# Reading an antibody interface with a putative pre-16S rRNA nuclease

The target, a putative pre-16S rRNA nuclease from the Parcubacteria group: MRYLGIDYGRRRIGVAYSDEEGRIAFPDRVIAAGRDEAAIKEIVRLVSGAGAKEIVIGLPLGLDGKETEESGRVRAFARSLGQAAQLPVHLENEILTSRMATHVGVAKEMRDAASAAFILQSYLDKENRS

The starting antibody Fv: VH: QVQLQESGPGLVKPSQTLSLTCTVSAYSISSGSEWNWIRQHPGKGLEWIGYIEGGGGTEYNPSLKSRVTISRDTSKNQFSLKLSSVTAADTAVYYCARGKTINVPDSWGQGTTLTVSS VL: DIQMTQSPSSLSASVGDRVTITCRASQNVGIFVAWYQQKPGKVPKPLIYSTDRLFSGVPSRFSGSGSGTDFTLTISSLQPEDVATYFCHQYNDLPLTFGAGTKLELK

Here is the predicted structure of the unmutated complex.
Amino acid sequence: MRYLGIDYGRRRIGVAYSDEEGRIAFPDRVIAAGRDEAAIKEIVRLVSGAGAKEIVIGLPLGLDGKETEESGRVRAFARSLGQAAQLPVHLENEILTSRMATHVGVAKEMRDAASAAFILQSYLDKENRS
Amino acid sequence: QVQLQESGPGLVKPSQTLSLTCTVSAYSISSGSEWNWIRQHPGKGLEWIGYIEGGGGTEYNPSLKSRVTISRDTSKNQFSLKLSSVTAADTAVYYCARGKTINVPDSWGQGTTLTVSS
Amino acid sequence: DIQMTQSPSSLSASVGDRVTITCRASQNVGIFVAWYQQKPGKVPKPLIYSTDRLFSGVPSRFSGSGSGTDFTLTISSLQPEDVATYFCHQYNDLPLTFGAGTKLELK
């Protein structure tokens, strides 16, 4: 079962994919965010091309582990994306300090893709724990 | 694993306000998820009442919206249902439930029976 | 509101039988249908999401199919522990709505 991982940002969106068995996440690319509608159309095209069946999107949390205004924007985007893609969308909590750590040693232009892969991997590790 | 436990009065008189609380363990109600109230009428199916999000946003069933408030107490890791002006039609088992997939309640409490009777 | 109509309202079957339960949505819900199992005196337990995806720990004899307005839950070989009421649930639109249930009994 192939998964798509999303790190939503207002300027850039990181994309990751899992292997076909849904065990390992790989960073894929960064998309310019622009308007949410355009970004959603692009992600739907990527989902179809990769044959992804599930979407995981990072839900940013503050340092206190609580949702913020940014979390609300991500929830709205996730709902629209799920409807357009006709796929289930799973929210994966992401604390900002973990996001900063995943950027160490990563080229600036690929940082959002690395974050998406971390988000997706965290979700897959929980799902594959039996 | 997240655990949910409903608590409430069991019996409420008509025209009063029903107040139920869901205590959540092993997961912070402020850190994501949708926190639902769902009820099951005697011998009937399930009716979604509404949810509150980890950030405090709410959505209510339009059929109940004028009488329903869902709120949270983050310091106690609890969320609550208030349903005003109850009638016998509000007699049901009330469940709280968490959804981590958008709009899918996937972890349920044990339920608490609420009877509306004079 | 999207109405979910289940049929049959009840059925009896023998151990080993193939059981089929249907659910019809009053309008297109895409793939956004889930199924729940509720054993007597117990809370509803999720079985399937997104029409055909099993929740973790659900036996493989359970399967789902359909799209749009017509959906099916199938138990390939009924077991005694499958005696329960089964509910479909659409989550395409708010309010979330459920079918009235199908009560499954052993013969």

The heavy chain meets the target's Glu67 loop, the helix bearing Arg75 and Arg79, and the strand from Val89 to Asn93. The light chain lies against Gln83, Gln86 to Pro88, and Glu54. Antibody residues are marked heavy or light and numbered sequentially along each chain; unmarked residues are the target's.

Every structure and binding effect here is computed, not measured. Each mutant is built on and compared with the baseline, the best design so far.

## 1. Heavy Glu53

Heavy Glu53 rests against Arg75 and forms a salt bridge with Arg79. Would isoleucine in its place make binding weaker or stronger?

Weaker, the prediction says. Isoleucine still touches Arg75, but the salt bridge disappears, as do two nearby backbone hydrogen bonds to Glu67. These arginines probably favor an acidic partner here.

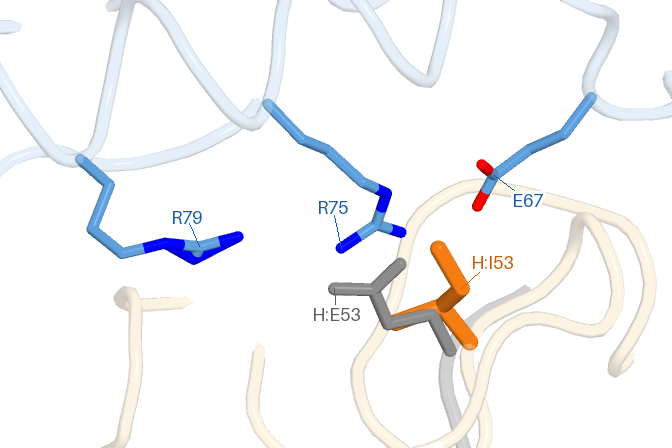
Isoleucine in place of heavy Glu53 near Glu67, Arg75 and Arg79, with the old side chain gray, the new orange and the target blue. Only one of the repeated predictions is pictured each time, with dashes for its possible hydrogen bonds; the text counts only contacts that most of the models share.

## 2. Light Phe55

Light Phe55 makes no lasting target contact. Which binds more tightly, the baseline or a mutant with histidine there?

The mutant is predicted to, and becomes the baseline. Histidine makes no lasting contact either, while heavy Ser31 trades a hydrogen bond to Asn93 for packing against Leu61. The contacts offer no clear explanation.

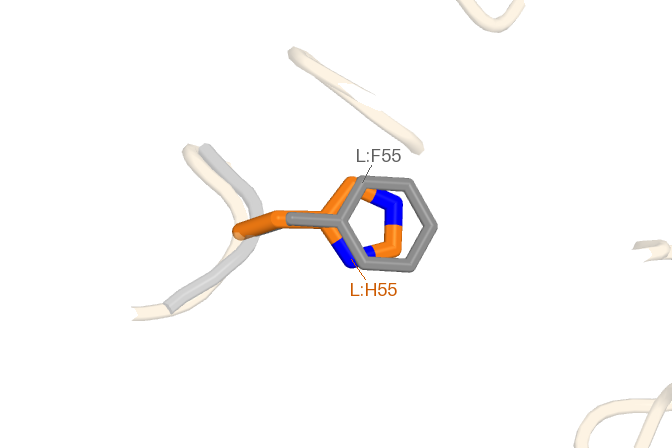
Histidine in place of light Phe55, with no target residue close enough to draw.

## 3. Heavy Ser30 and Gly32

Both residues hydrogen-bond to Glu67 through their backbones, and heavy Ser30 also touches Lys66. Is complex formation favored by asparagine in place of heavy Ser30 and serine in place of heavy Gly32?

It is strongly disfavored in the model. The serine reaches Leu59, Leu91 and Asn93, but the asparagine only grazes Gly65. Both bonds to Glu67 vanish, perhaps outweighing the new contacts.

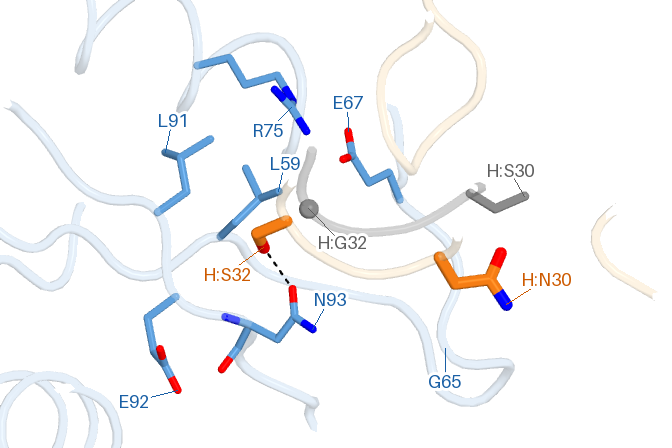
Asparagine at heavy 30 and serine at heavy 32, with Leu59, Gly65, Glu67, Leu91 and Asn93.

## 4. Heavy Glu34

Heavy Glu34 forms a salt bridge with Arg79. Does aspartate in its place deserve priority?

No, predicted binding falls. The shorter acid pairs with both Arg75 and Arg79, while heavy Ser31 leaves Leu61. An extra salt bridge is evidently no guarantee, and the cause of the loss is unclear.

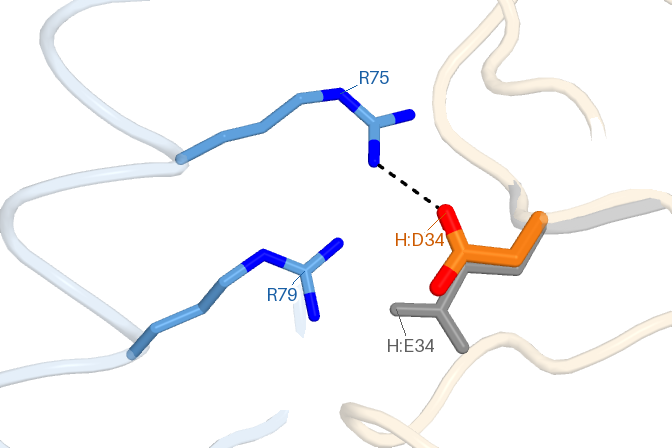
Aspartate in place of heavy Glu34, with Arg75 and Arg79.

## 5. Heavy Gly54 and Thr101

Heavy Gly54 brushes Glu67 and Arg75; heavy Thr101 packs against and hydrogen-bonds to His90. Do histidine in place of the glycine and serine in place of the threonine undermine the baseline?

Yes, severely, by prediction. The mutant cannot be placed reliably on the target, so its contacts are unknown. Histidine may crowd a tight turn, or the threonine's methyl group may be missed.

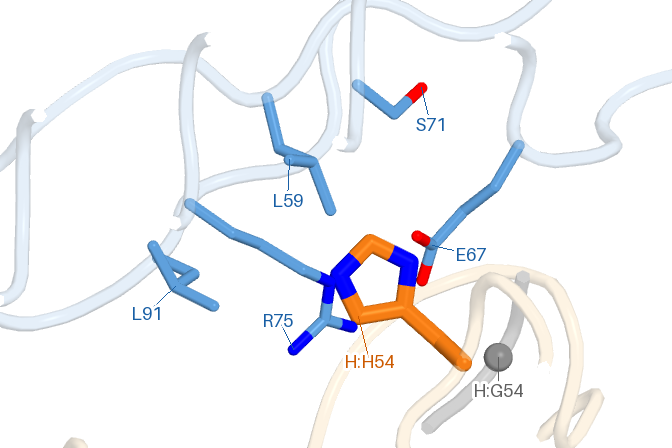
Histidine in place of heavy Gly54, overlaid on the baseline's pose near Glu67 and Arg75.

## 6. Light Ser50

Light Ser50 sits against Pro88. With isoleucine in its place, does the antibody hold on any differently?

Yes, its modelled hold is much weaker. Isoleucine still meets Pro88, but heavy Ile102 loses Ala78. A bulky, branched side chain may nudge the partners out of register.

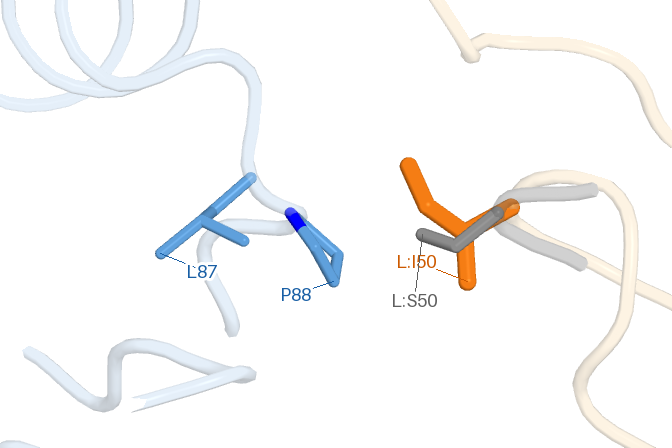
Isoleucine in place of light Ser50, beside Leu87 and Pro88.

## 7. Heavy Ser31 and Tyr51

Heavy Ser31 touches Leu61, and heavy Tyr51 hydrogen-bonds to Arg79. Would glycine in place of the serine and proline in place of the tyrosine weaken or strengthen binding?

Weaken it, most likely, as computed. Glycine only skims Gly65 and Glu67, and proline has no lasting contact. Proline may also distort the strand leading into its loop, though either mutation could be responsible.

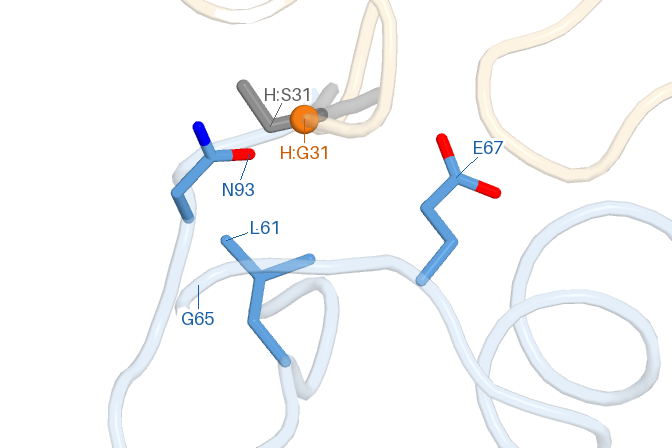
Glycine in place of heavy Ser31, near Leu61, Gly65 and Glu67.

## 8. Heavy Gly32 and light Arg53

Heavy Gly32 bonds to Glu67 through its backbone; light Arg53 pairs with Glu54 but lies near the like-charged Arg2. Which binds better, the baseline or a mutant with asparagine in place of the glycine and tyrosine in place of the arginine?

The baseline, by prediction. Asparagine touches Leu59 and hydrogen-bonds to Arg75, Leu91 and Asn93, but gives up Glu67, as serine does. Tyrosine lies against Lys53 and Glu54 without a salt bridge. Either loss could matter.

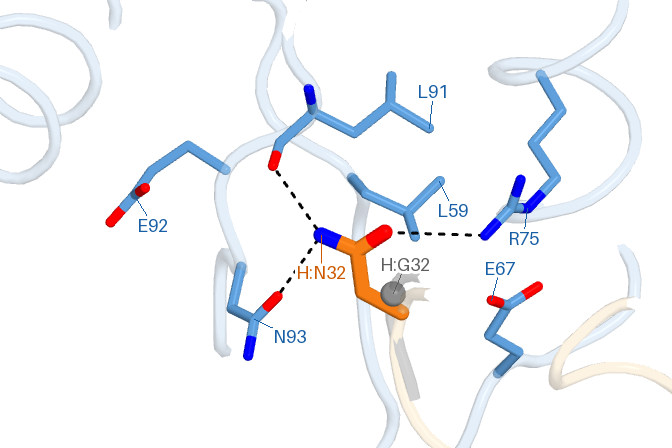
Asparagine in place of heavy Gly32, with Leu59, Glu67, Arg75, Leu91 and Asn93.

## 9. Heavy Tyr51 and Gly57

Heavy Tyr51 hydrogen-bonds to Arg79, while heavy Gly57 has no lasting contact. Is the complex favored by arginine in place of the tyrosine and serine in place of the glycine?

Yes, in the model, and this mutant becomes the baseline. The serine stays clear of the target, the arginine sits near the like-charged Arg79, and heavy Glu34 loses its salt bridge. New bonds from heavy Glu53 to Arg75, and from heavy Ser31 to Gly65 and Asn93, may compensate.

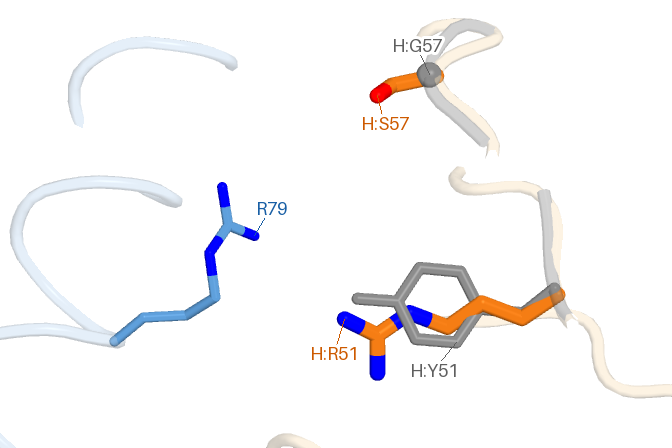
Arginine at heavy 51 and serine at heavy 57, with Arg79.

## 10. Light Phe32 and Tyr91

Light Phe32 lies against Gln86 and Leu87; light Tyr91 has no lasting contact. Should a mutant with methionine in place of the phenylalanine and histidine in place of the tyrosine get priority?

Yes, predicted binding rises, and both mutations join the baseline. Methionine keeps the same partners, and histidine stays off the target. Light Asn92 gains a hydrogen bond to Gln86, and light Arg53 one to the Lys53 backbone. The pair may let the light chain settle better.

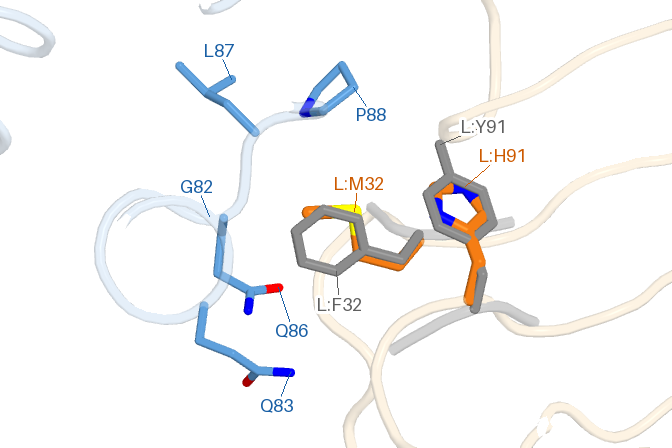
Methionine at light 32 and histidine at light 91, near Gln83, Gln86 and Leu87.

## 11. Light Arg53 and Asp93

Light Arg53 touches Lys53 and bonds to its backbone; light Asp93 hydrogen-bonds to Gln83. Do histidine in place of the arginine and glycine in place of the aspartate undermine the baseline?

No, the mutant keeps pace in the prediction, and the baseline stays. Histidine touches Lys53 and hydrogen-bonds to Glu54, while glycine loses Gln83. The changes may cancel, or both may matter little.

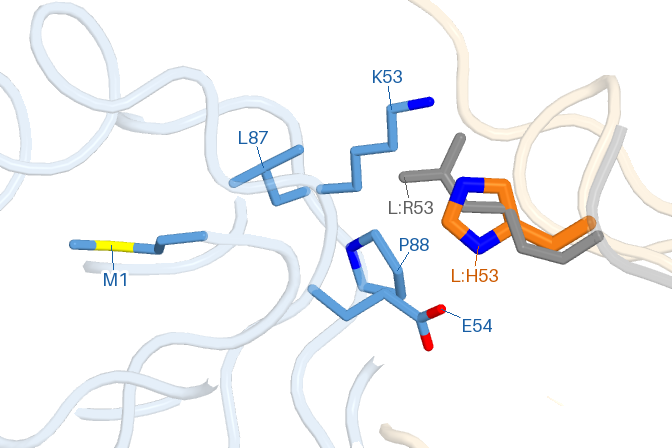
Histidine in place of light Arg53, near Lys53 and Glu54.

## 12. Heavy Ile102 and light Asp93

Heavy Ile102 nestles among Ala78, Arg79, Val89 and Leu91 and bonds to the Val89 backbone; light Asp93 bonds to Gln83. Does the hold change with glycine in place of the isoleucine and tyrosine in place of the aspartate?

Yes, the predicted hold is far weaker. Glycine hardly reaches Val89 and His90, and neighboring hydrogen bonds to His90 and Leu91 disappear. Tyrosine bonds to Gln86 instead of Gln83. The emptied hydrophobic pocket is the likelier cause, though it is not tested alone.

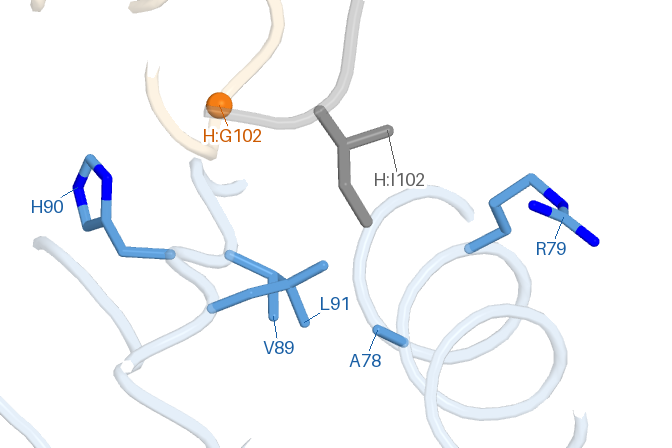
Glycine in place of heavy Ile102, with Ala78, Arg79, Val89, His90 and Leu91.

## 13. Heavy Thr101 and light Ser56

Heavy Thr101 packs against and bonds to His90; light Ser56 grazes Ser130. Would leucine in place of the threonine and alanine in place of the serine bind weaker or stronger?

Weaker is the prediction. Leucine spreads over Pro88, Val89 and His90 without the hydrogen bond, heavy Lys100 loses its backbone bond to Leu91, and alanine makes no lasting contact. Threonine's compact, polar shape probably suits this strand better.

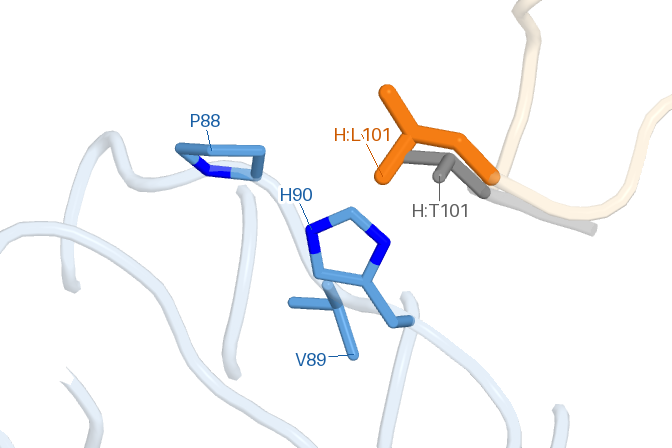
Leucine in place of heavy Thr101, with Pro88, Val89 and His90.

## 14. Heavy Glu34 and light Tyr49

Heavy Glu34 now only brushes Arg75; light Tyr49, a framework residue, covers Pro88 and His90 and hydrogen-bonds to Glu54. Which binds better, the baseline or a mutant with glutamine in place of the glutamate and aspartate in place of the tyrosine?

The baseline, by a wide computed margin. Glutamine likewise brushes Arg75, but aspartate scarcely reaches Pro88. Losing the ring and placing an acid near Glu54 plausibly does most of the harm.

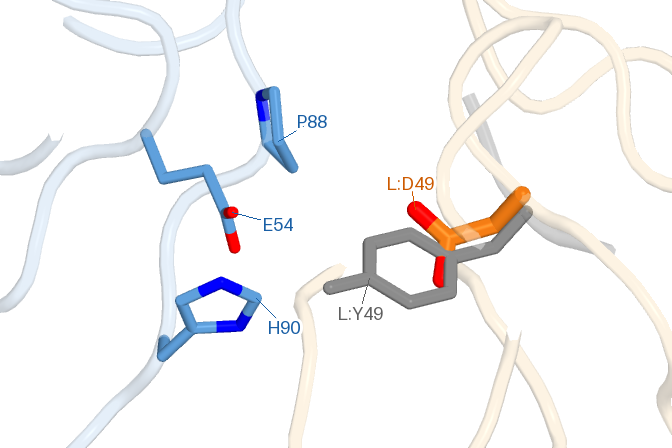
Aspartate in place of light Tyr49, with Glu54, Pro88 and His90.

## 15. Light Ser56

Light Ser56 grazes Ser130. Is complex formation favored or disfavored by threonine in its place?

Neither, in the model, so the baseline stays. Threonine packs against Ser130, and light Tyr49 against Glu54, but these additions at the rim seem to count for little.

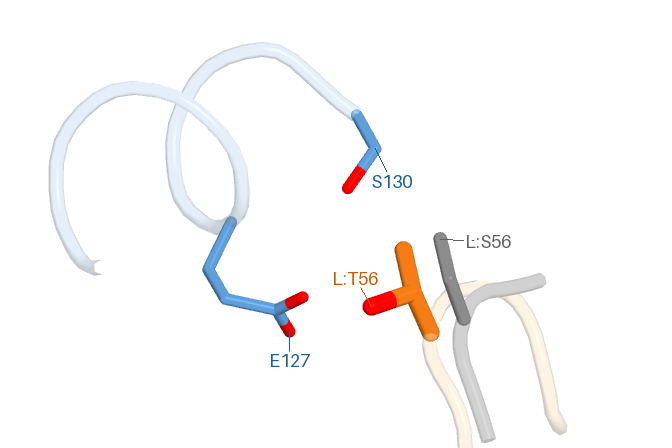
Threonine in place of light Ser56, near Glu127 and Ser130.

## What does this target want?

The best design is mutant 10, predicted to bind far better than the start: VH: QVQLQESGPGLVKPSQTLSLTCTVSAYSISSGSEWNWIRQHPGKGLEWIGRIEGGGSTEYNPSLKSRVTISRDTSKNQFSLKLSSVTAADTAVYYCARGKTINVPDSWGQGTTLTVSS VL: DIQMTQSPSSLSASVGDRVTITCRASQNVGIMVAWYQQKPGKVPKPLIYSTDRLHSGVPSRFSGSGSGTDFTLTISSLQPEDVATYFCHQHNDLPLTFGAGTKLELK

It carries heavy Arg51 and Ser57 with light Met32, His55 and His91, and its interface is modelled with confidence.

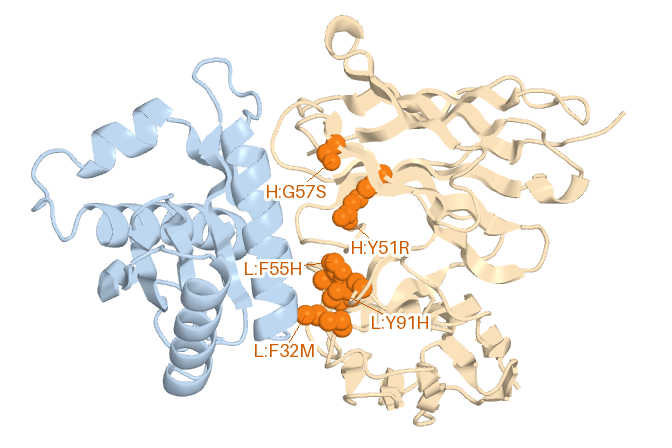
The final complex, target pale blue and antibody pale orange, with mutated side chains as orange spheres.

The predictions favor a heavy loop that pairs backbone to backbone with Val89 and Leu91, with a hydrophobic side chain at heavy 102 and threonine at heavy 101 facing His90. They favor an acid at heavy 53 beside Arg75 and Arg79, and small residues that keep the backbone bonds to Glu67, such as heavy Ser30, Gly32 and Gly54. On the light chain, they favor tyrosine at 49 over Pro88 and His90, a small residue at 50, and methionine at 32 against Gln86 and Leu87. Several of these preferences rest on paired mutations.

They disfavor bulk at light 50, an acid at light 49, and stripping the side chain from heavy 102. Extra contacts alone are a poor guide, since the predicted gains come from mutations that add little direct contact of their own.